Interviewer: The target is a DUF985 domain-containing protein from Vibrio: MKGAEYWLDHLKLEAIELGGFFGEGEASNEIIPQQALPDRFHSDRRFYSNNYYMLARDLASPTPSSRLALHQLNQDEQWFFLQGSALKLYLFLSNGEFKEITVGDKLELDQVLLCSAPHSTWFGAELQDDSDFALCACSLAPEWDPEDSITPTESDIQQLISDYPEQADIIKRLAFGAKS

The starting minibinder is: MSLEGLTTLRLMFREQRRLYREYMEAKRAAGRDDPEGERRVEEAYARKRAHVDALWAFYRRHAADR

Predicted structure:
């Protein structure tokens, strides 16, 4: 019944440079001092933050509406299915393993309602081929800051293709955010 | 879209991230029972949303055939 436009409007979602649509969620009201955090974090952070994230097939957008560009996060990012159909999460793990996770509510098709993208790992996503949209929540601990999102260089993309030759087509589809 | 249009759009997304950071900082600085802090949060949110609208208007203008 409710389509992607309903969620875009009612959740005040915004197109972002990495693709898809982002909306603010909630954050803890308690602070972790920077010195108590791993060195990769450069400021005091609340215990957690969460956000909405949506991919959609037929929404006009200044960035790809159905793909999330490859990037790393300083946090582990928990993904929770909320509404719609499925998206695919692609993980390029540090041990050389490639992992594909389908996030959605059809458990009989091996979809999952929740999963994690590990910190400091290249990952991206795309809407499943026959899906109109997929709305998820993401949760990060500690609180997200724009500095925590790390964009690959062209050299990083070439290294990924070299390390994961069987996934070269996936990597190329998700490389639209790479820096020259 | 032209190469100049794409460059402008990239700069507008950089500004979007900057404005989002300002909004987050305003929220972190606002105290309990702090009307002035709440006003600053509302103003930062309004600037962020206005920029999103401007980005969309730019995209629609440069994606549309004239």

Designer: Every structure and binding outcome here is predicted rather than measured.

Interviewer: What do the binder mutations L9V, F13W, R28I and K48Y do?

Designer: They are expected to hurt badly, and no reliable complex emerges. Binder L9 and F13 rest against target P62, with F13 also covering I16, E17 and T63, while R28 and K48 pair with acidic residues. Reshaping that patch while removing both charges may be too much.

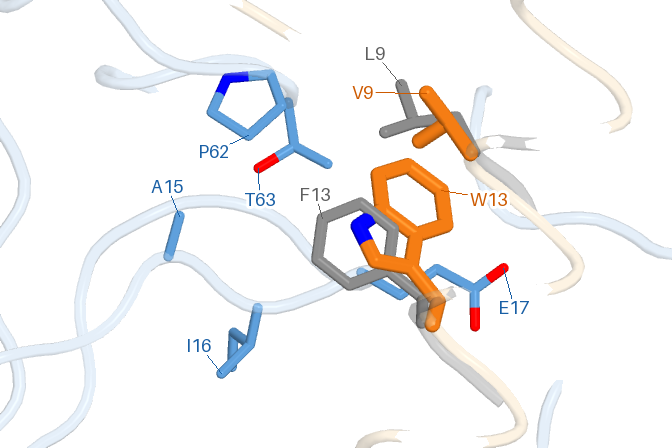
F13W and L9V are overlaid on the parent's pose near target I16 and P62, with old side chains gray, new ones orange and target residues blue. Only one of the repeated predictions is pictured each time, with dashes for its possible hydrogen bonds; a bond that most other predictions lack is treated as absent in the text.

Interviewer: How about F13Y, Y23V, R28H and Y45W?

Designer: This candidate is expected to hurt greatly, leaving its placement uncertain. Valine cannot reproduce Y23's hydrogen bond to target E24, and mostly neutral histidine is a poor substitute in R28's salt bridges to target E143 and D145. No single mutation can be blamed.

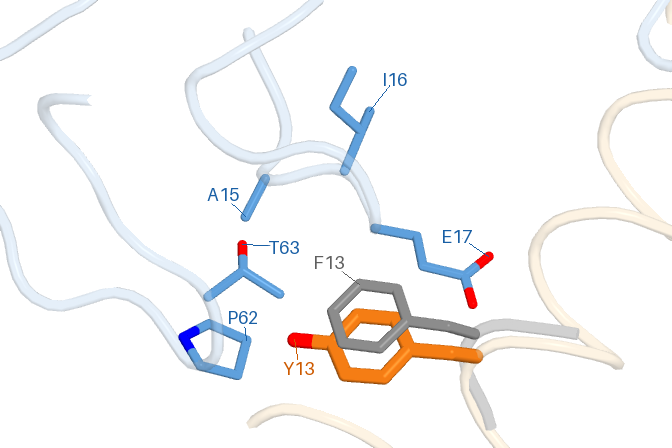
F13Y is shown near target I16, E17 and P62.

Interviewer: And Y20F, R21K, L55E and Y59R?

Designer: Expect them to hurt severely, with no dependable pose. The first two are conservative, but the others put charges where binder L55 and Y59 lie against target P62, whose ring probably prefers nonpolar neighbors.

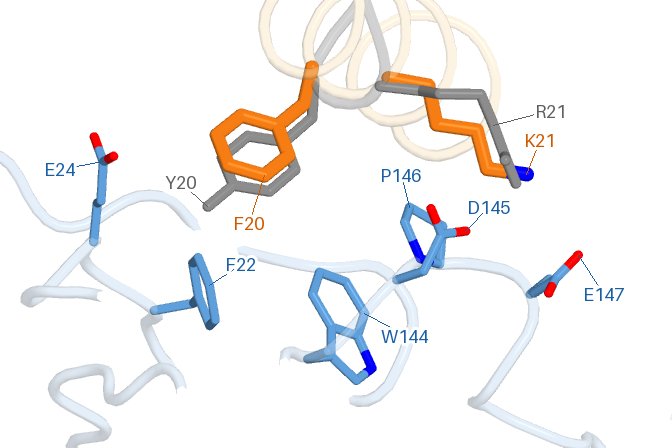
Y20F and R21K are overlaid on the parent's pose near target F22, W144 and D145.

Interviewer: What happens with K48Q and R49I?

Designer: The pair is expected to hurt a lot. Both original side chains, on the second helix, form salt bridges with target E14, and neither replacement keeps a steady contact. Binder Q16 also loses its hydrogen bonds to target E14 and A15, suggesting that the charges help seat this region.

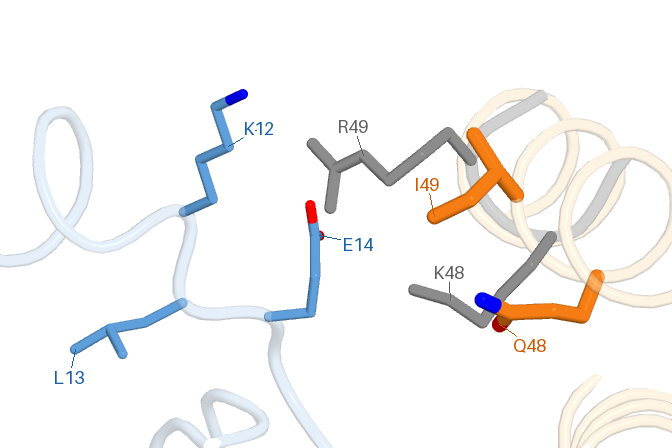
K48Q and R49I are shown near target K12, L13 and E14.

Interviewer: What about R21E with L55M?

Designer: That is expected to hurt substantially. Binder position 21 still touches target P146 but loses its salt bridge to D145, which a glutamate would tend to repel. M55 gives up the contact with target P62, and binder R17 shifts from target E17 to the P146 backbone.

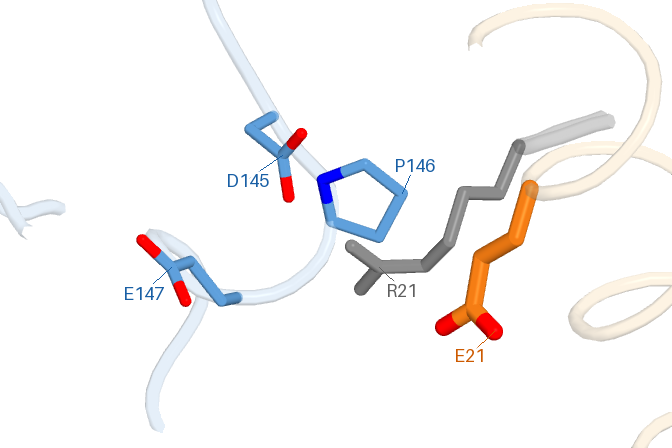
R21E is shown near target D145, P146 and E147.

Interviewer: And R17Q with K27Q?

Designer: These are expected to help, so both enter the parent sequence. Binder position 17 trades a salt bridge with target E17 for contact with P146. Position 27 trades one with target E24 for hydrogen bonds to E24 and R46. Neutral glutamine can donate and accept such bonds, which may suit those mixed charges better than lysine.

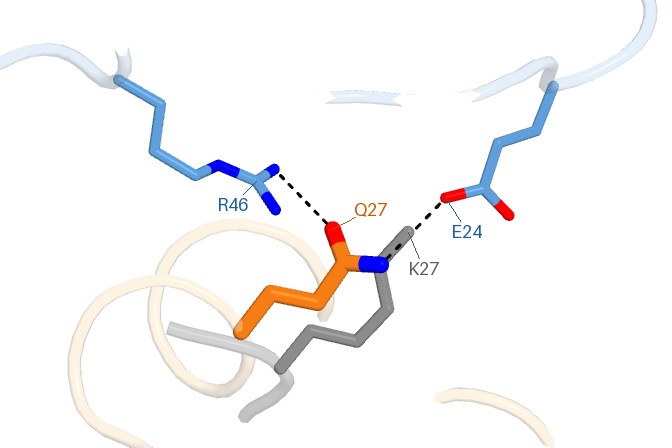
K27Q is shown beside target E24 and R46.

Interviewer: How do L9I, R10E, K48Y and L55K fare?

Designer: They are expected to hurt heavily, and the binder finds no convincing position. Tyrosine cannot keep K48's salt bridge to target E14, and both leucines against target P62 change, one to a charged residue.

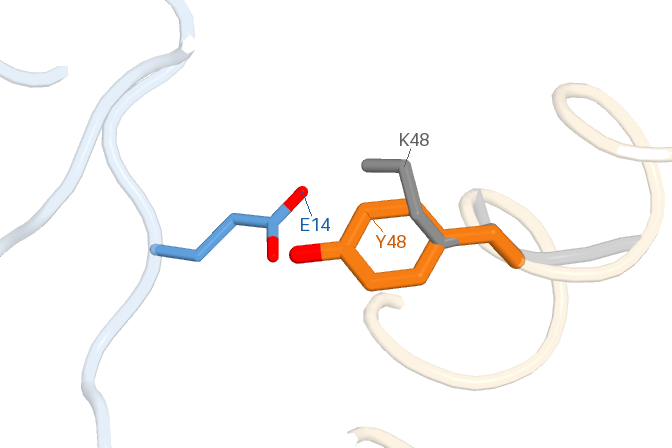
K48Y is overlaid on the parent's pose near target E14.

Interviewer: What of Q27W, W56I and Y59V?

Designer: Again the candidate is expected to hurt badly, without a trustworthy pose. Binder W56 and Y59 cover the target's A60–P62 stretch, and shorter branched side chains probably cannot reach as far. Y59's hydrogen bond to the target S61 backbone also needs its hydroxyl.

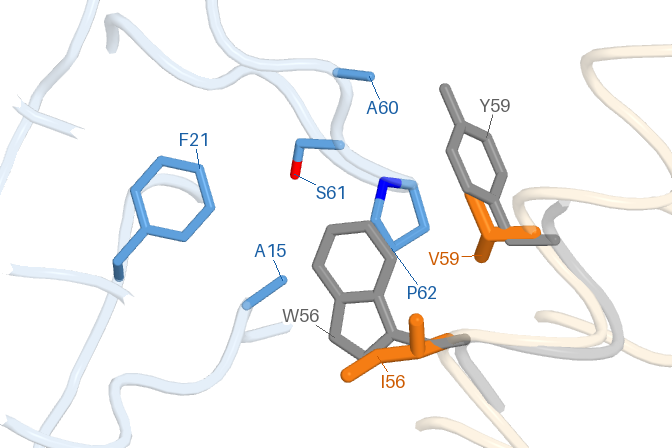
W56I and Y59V are overlaid on the parent's pose near target A60, S61 and P62.

Interviewer: And F13A, K48I and R49K?

Designer: Together they are expected to hurt sharply, leaving the complex unresolved. Alanine removes the ring lying between target I16 and P62, and only a lysine remains of the binder's basic pair facing target E14.

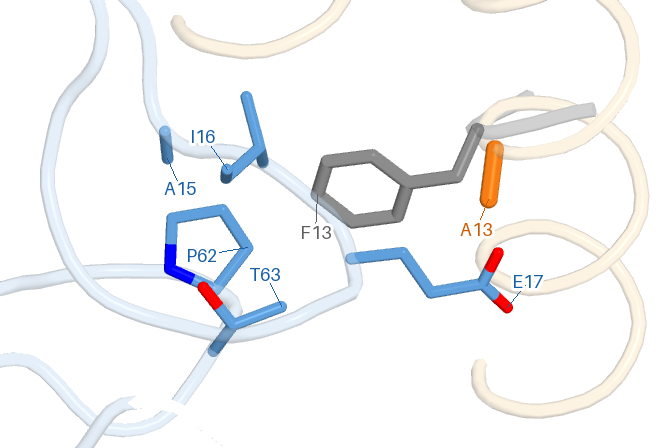
F13A is overlaid on the parent's pose near target I16, P62 and T63.

Interviewer: What comes of G31L, W56Y and A64N?

Designer: This set is expected to help and joins the parent sequence. Where glycine made no steady contact, binder L31 nestles against target N29, I31 and R46. Y56 exchanges tryptophan's contact with target A60–P62 for a hydrogen bond to the A15 backbone, and binder R32 gains a salt bridge to target D44. N64 makes no lasting contact. The added surface may explain the gain, though nothing isolates it.

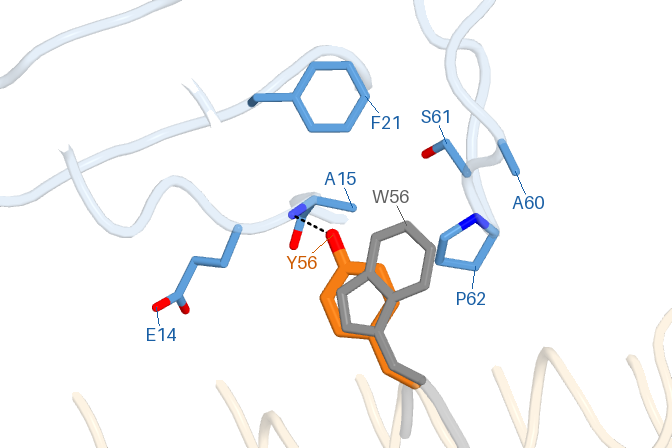
W56Y is shown near target A15, S61 and P62.

Interviewer: How about R14Y, L31H, R49H and L55Y?

Designer: They are expected to hurt considerably, and no reliable arrangement appears. Histidine is more polar than the leucine against target I31 and less able than arginine to pair with target E14. Tyrosine may also crowd target P62.

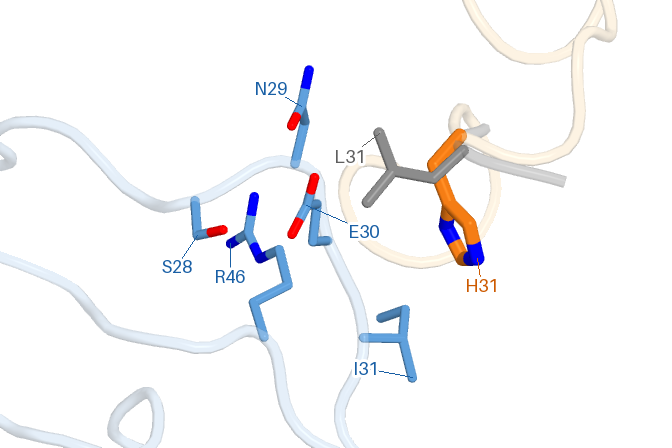
L31H is shown near target N29, I31 and R46.

Interviewer: And Y20R with Q27R?

Designer: These are expected to hurt greatly, despite new salt bridges from binder R20 and K48 to target E24. Position 20 loses target W144, and position 27 abandons E24 and R46 for the G25 backbone. Binder Y23's hydrogen bond and R32's salt bridge vanish too. Extra charge pairing apparently cannot replace that fit.

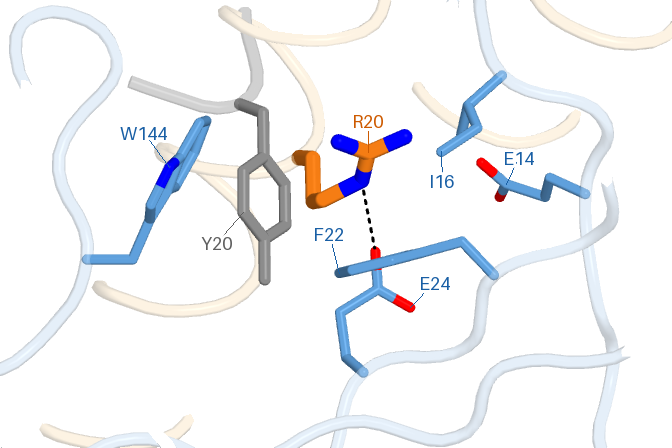
Y20R is shown near target F22, E24 and W144.

Interviewer: What do R10Q, F13I and Q16I do?

Designer: Expect them to hurt a great deal. Binder I13 touches only target E17, losing I16, P62 and T63, presumably for lack of a broad ring. Binder I16 has no amide to hydrogen-bond with target E14 and A15. R10 only grazed the target, so it probably matters less.

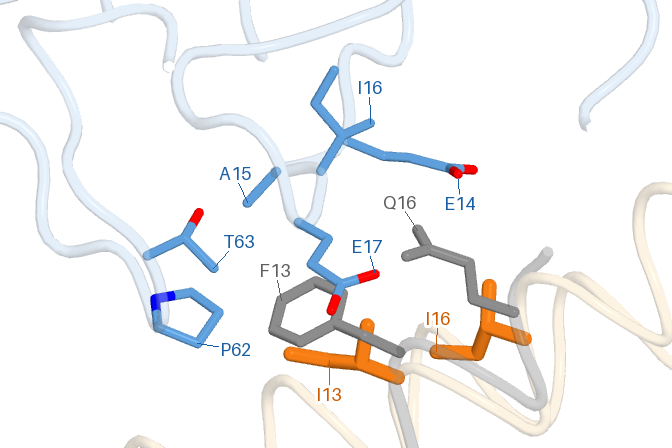
F13I and Q16I are shown near target E14, A15, I16 and P62.

Interviewer: And F13K, Q27Y and K48Y?

Designer: The combination is expected to hurt severely, with no settled pose. It puts a charge against target I16 and P62, a bulky ring by target R46, and a neutral residue opposite target E14. Any could contribute.

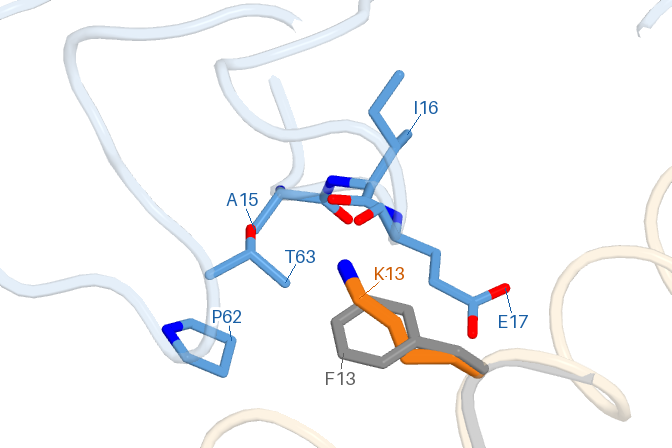
F13K is overlaid on the parent's pose near target I16, E17 and P62.

Interviewer: What about R21H, E22L, M24L and E25V?

Designer: They are expected to help, and all carry into the parent sequence. Binder H21 replaces the salt bridge to target D145 with a hydrogen bond while still touching P146. L24 keeps only methionine's contact with D145, but binder Y20 now reaches target P146 and binder Q17 hydrogen-bonds to target E17. L22 and V25 make no steady contact, though losing two glutamates might ease repulsion from this acidic surface.

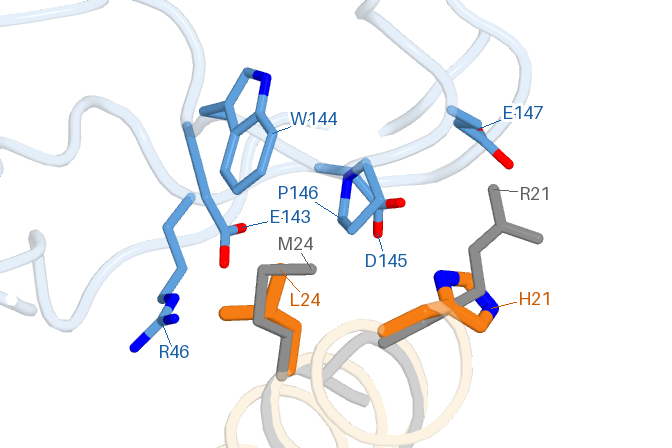
R21H and M24L are shown near target W144, D145 and P146.

Interviewer: And F13M, Y20M, L24G and Q27N?

Designer: This candidate is expected to hurt badly and yields no credible pose. It removes the binder's rings against target P62 and W144 and shortens the amide reaching target R46. Glycine may also loosen the first helix.

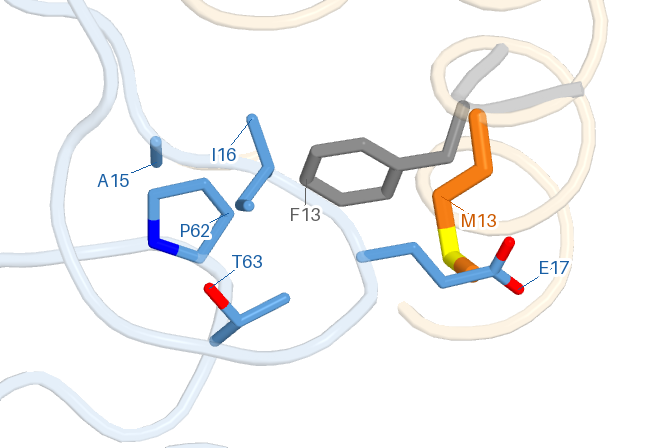
F13M is overlaid on the parent's pose near target I16, P62 and T63.

Interviewer: Which design comes out best?

Designer: The one combining R17Q, R21H, E22L, M24L, E25V, K27Q, G31L, W56Y and A64N, predicted to bind far better than the start, with a confidently modelled interface.

Its sequence is: MSLEGLTTLRLMFREQQRLYHLYLVAQRAALRDDPEGERRVEEAYARKRAHVDALYAFYRRHANDR

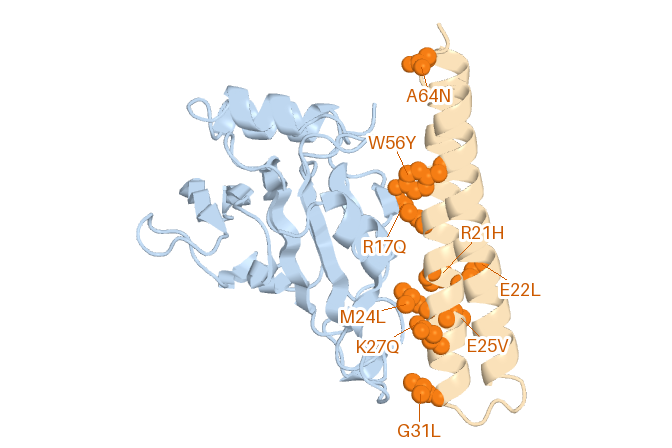
The final complex shows the target in pale blue, the binder in pale orange and the changed side chains as orange spheres.

Interviewer: What does this target want from a binder?

Designer: The predictions favor nonpolar cover around target P62 from binder L9, F13, L55 and Y59, with aromatic Y20 against target F22 and W144 and L31 against target I31. They favor hydrogen bonders at binder Q16, Q17, H21, Y23, Q27 and Y56, and arginines at 28 and 32 facing target E143, D145 and D44. Binder K48 and R49 seem worth keeping, although their salt bridges are absent from the best model.

They disfavor replacing F13, putting charges against target P62, placing an acid opposite target D145, and swapping fitted neutral side chains for arginine near target E24. Because the mutations come in groups, each single-position preference remains an inference.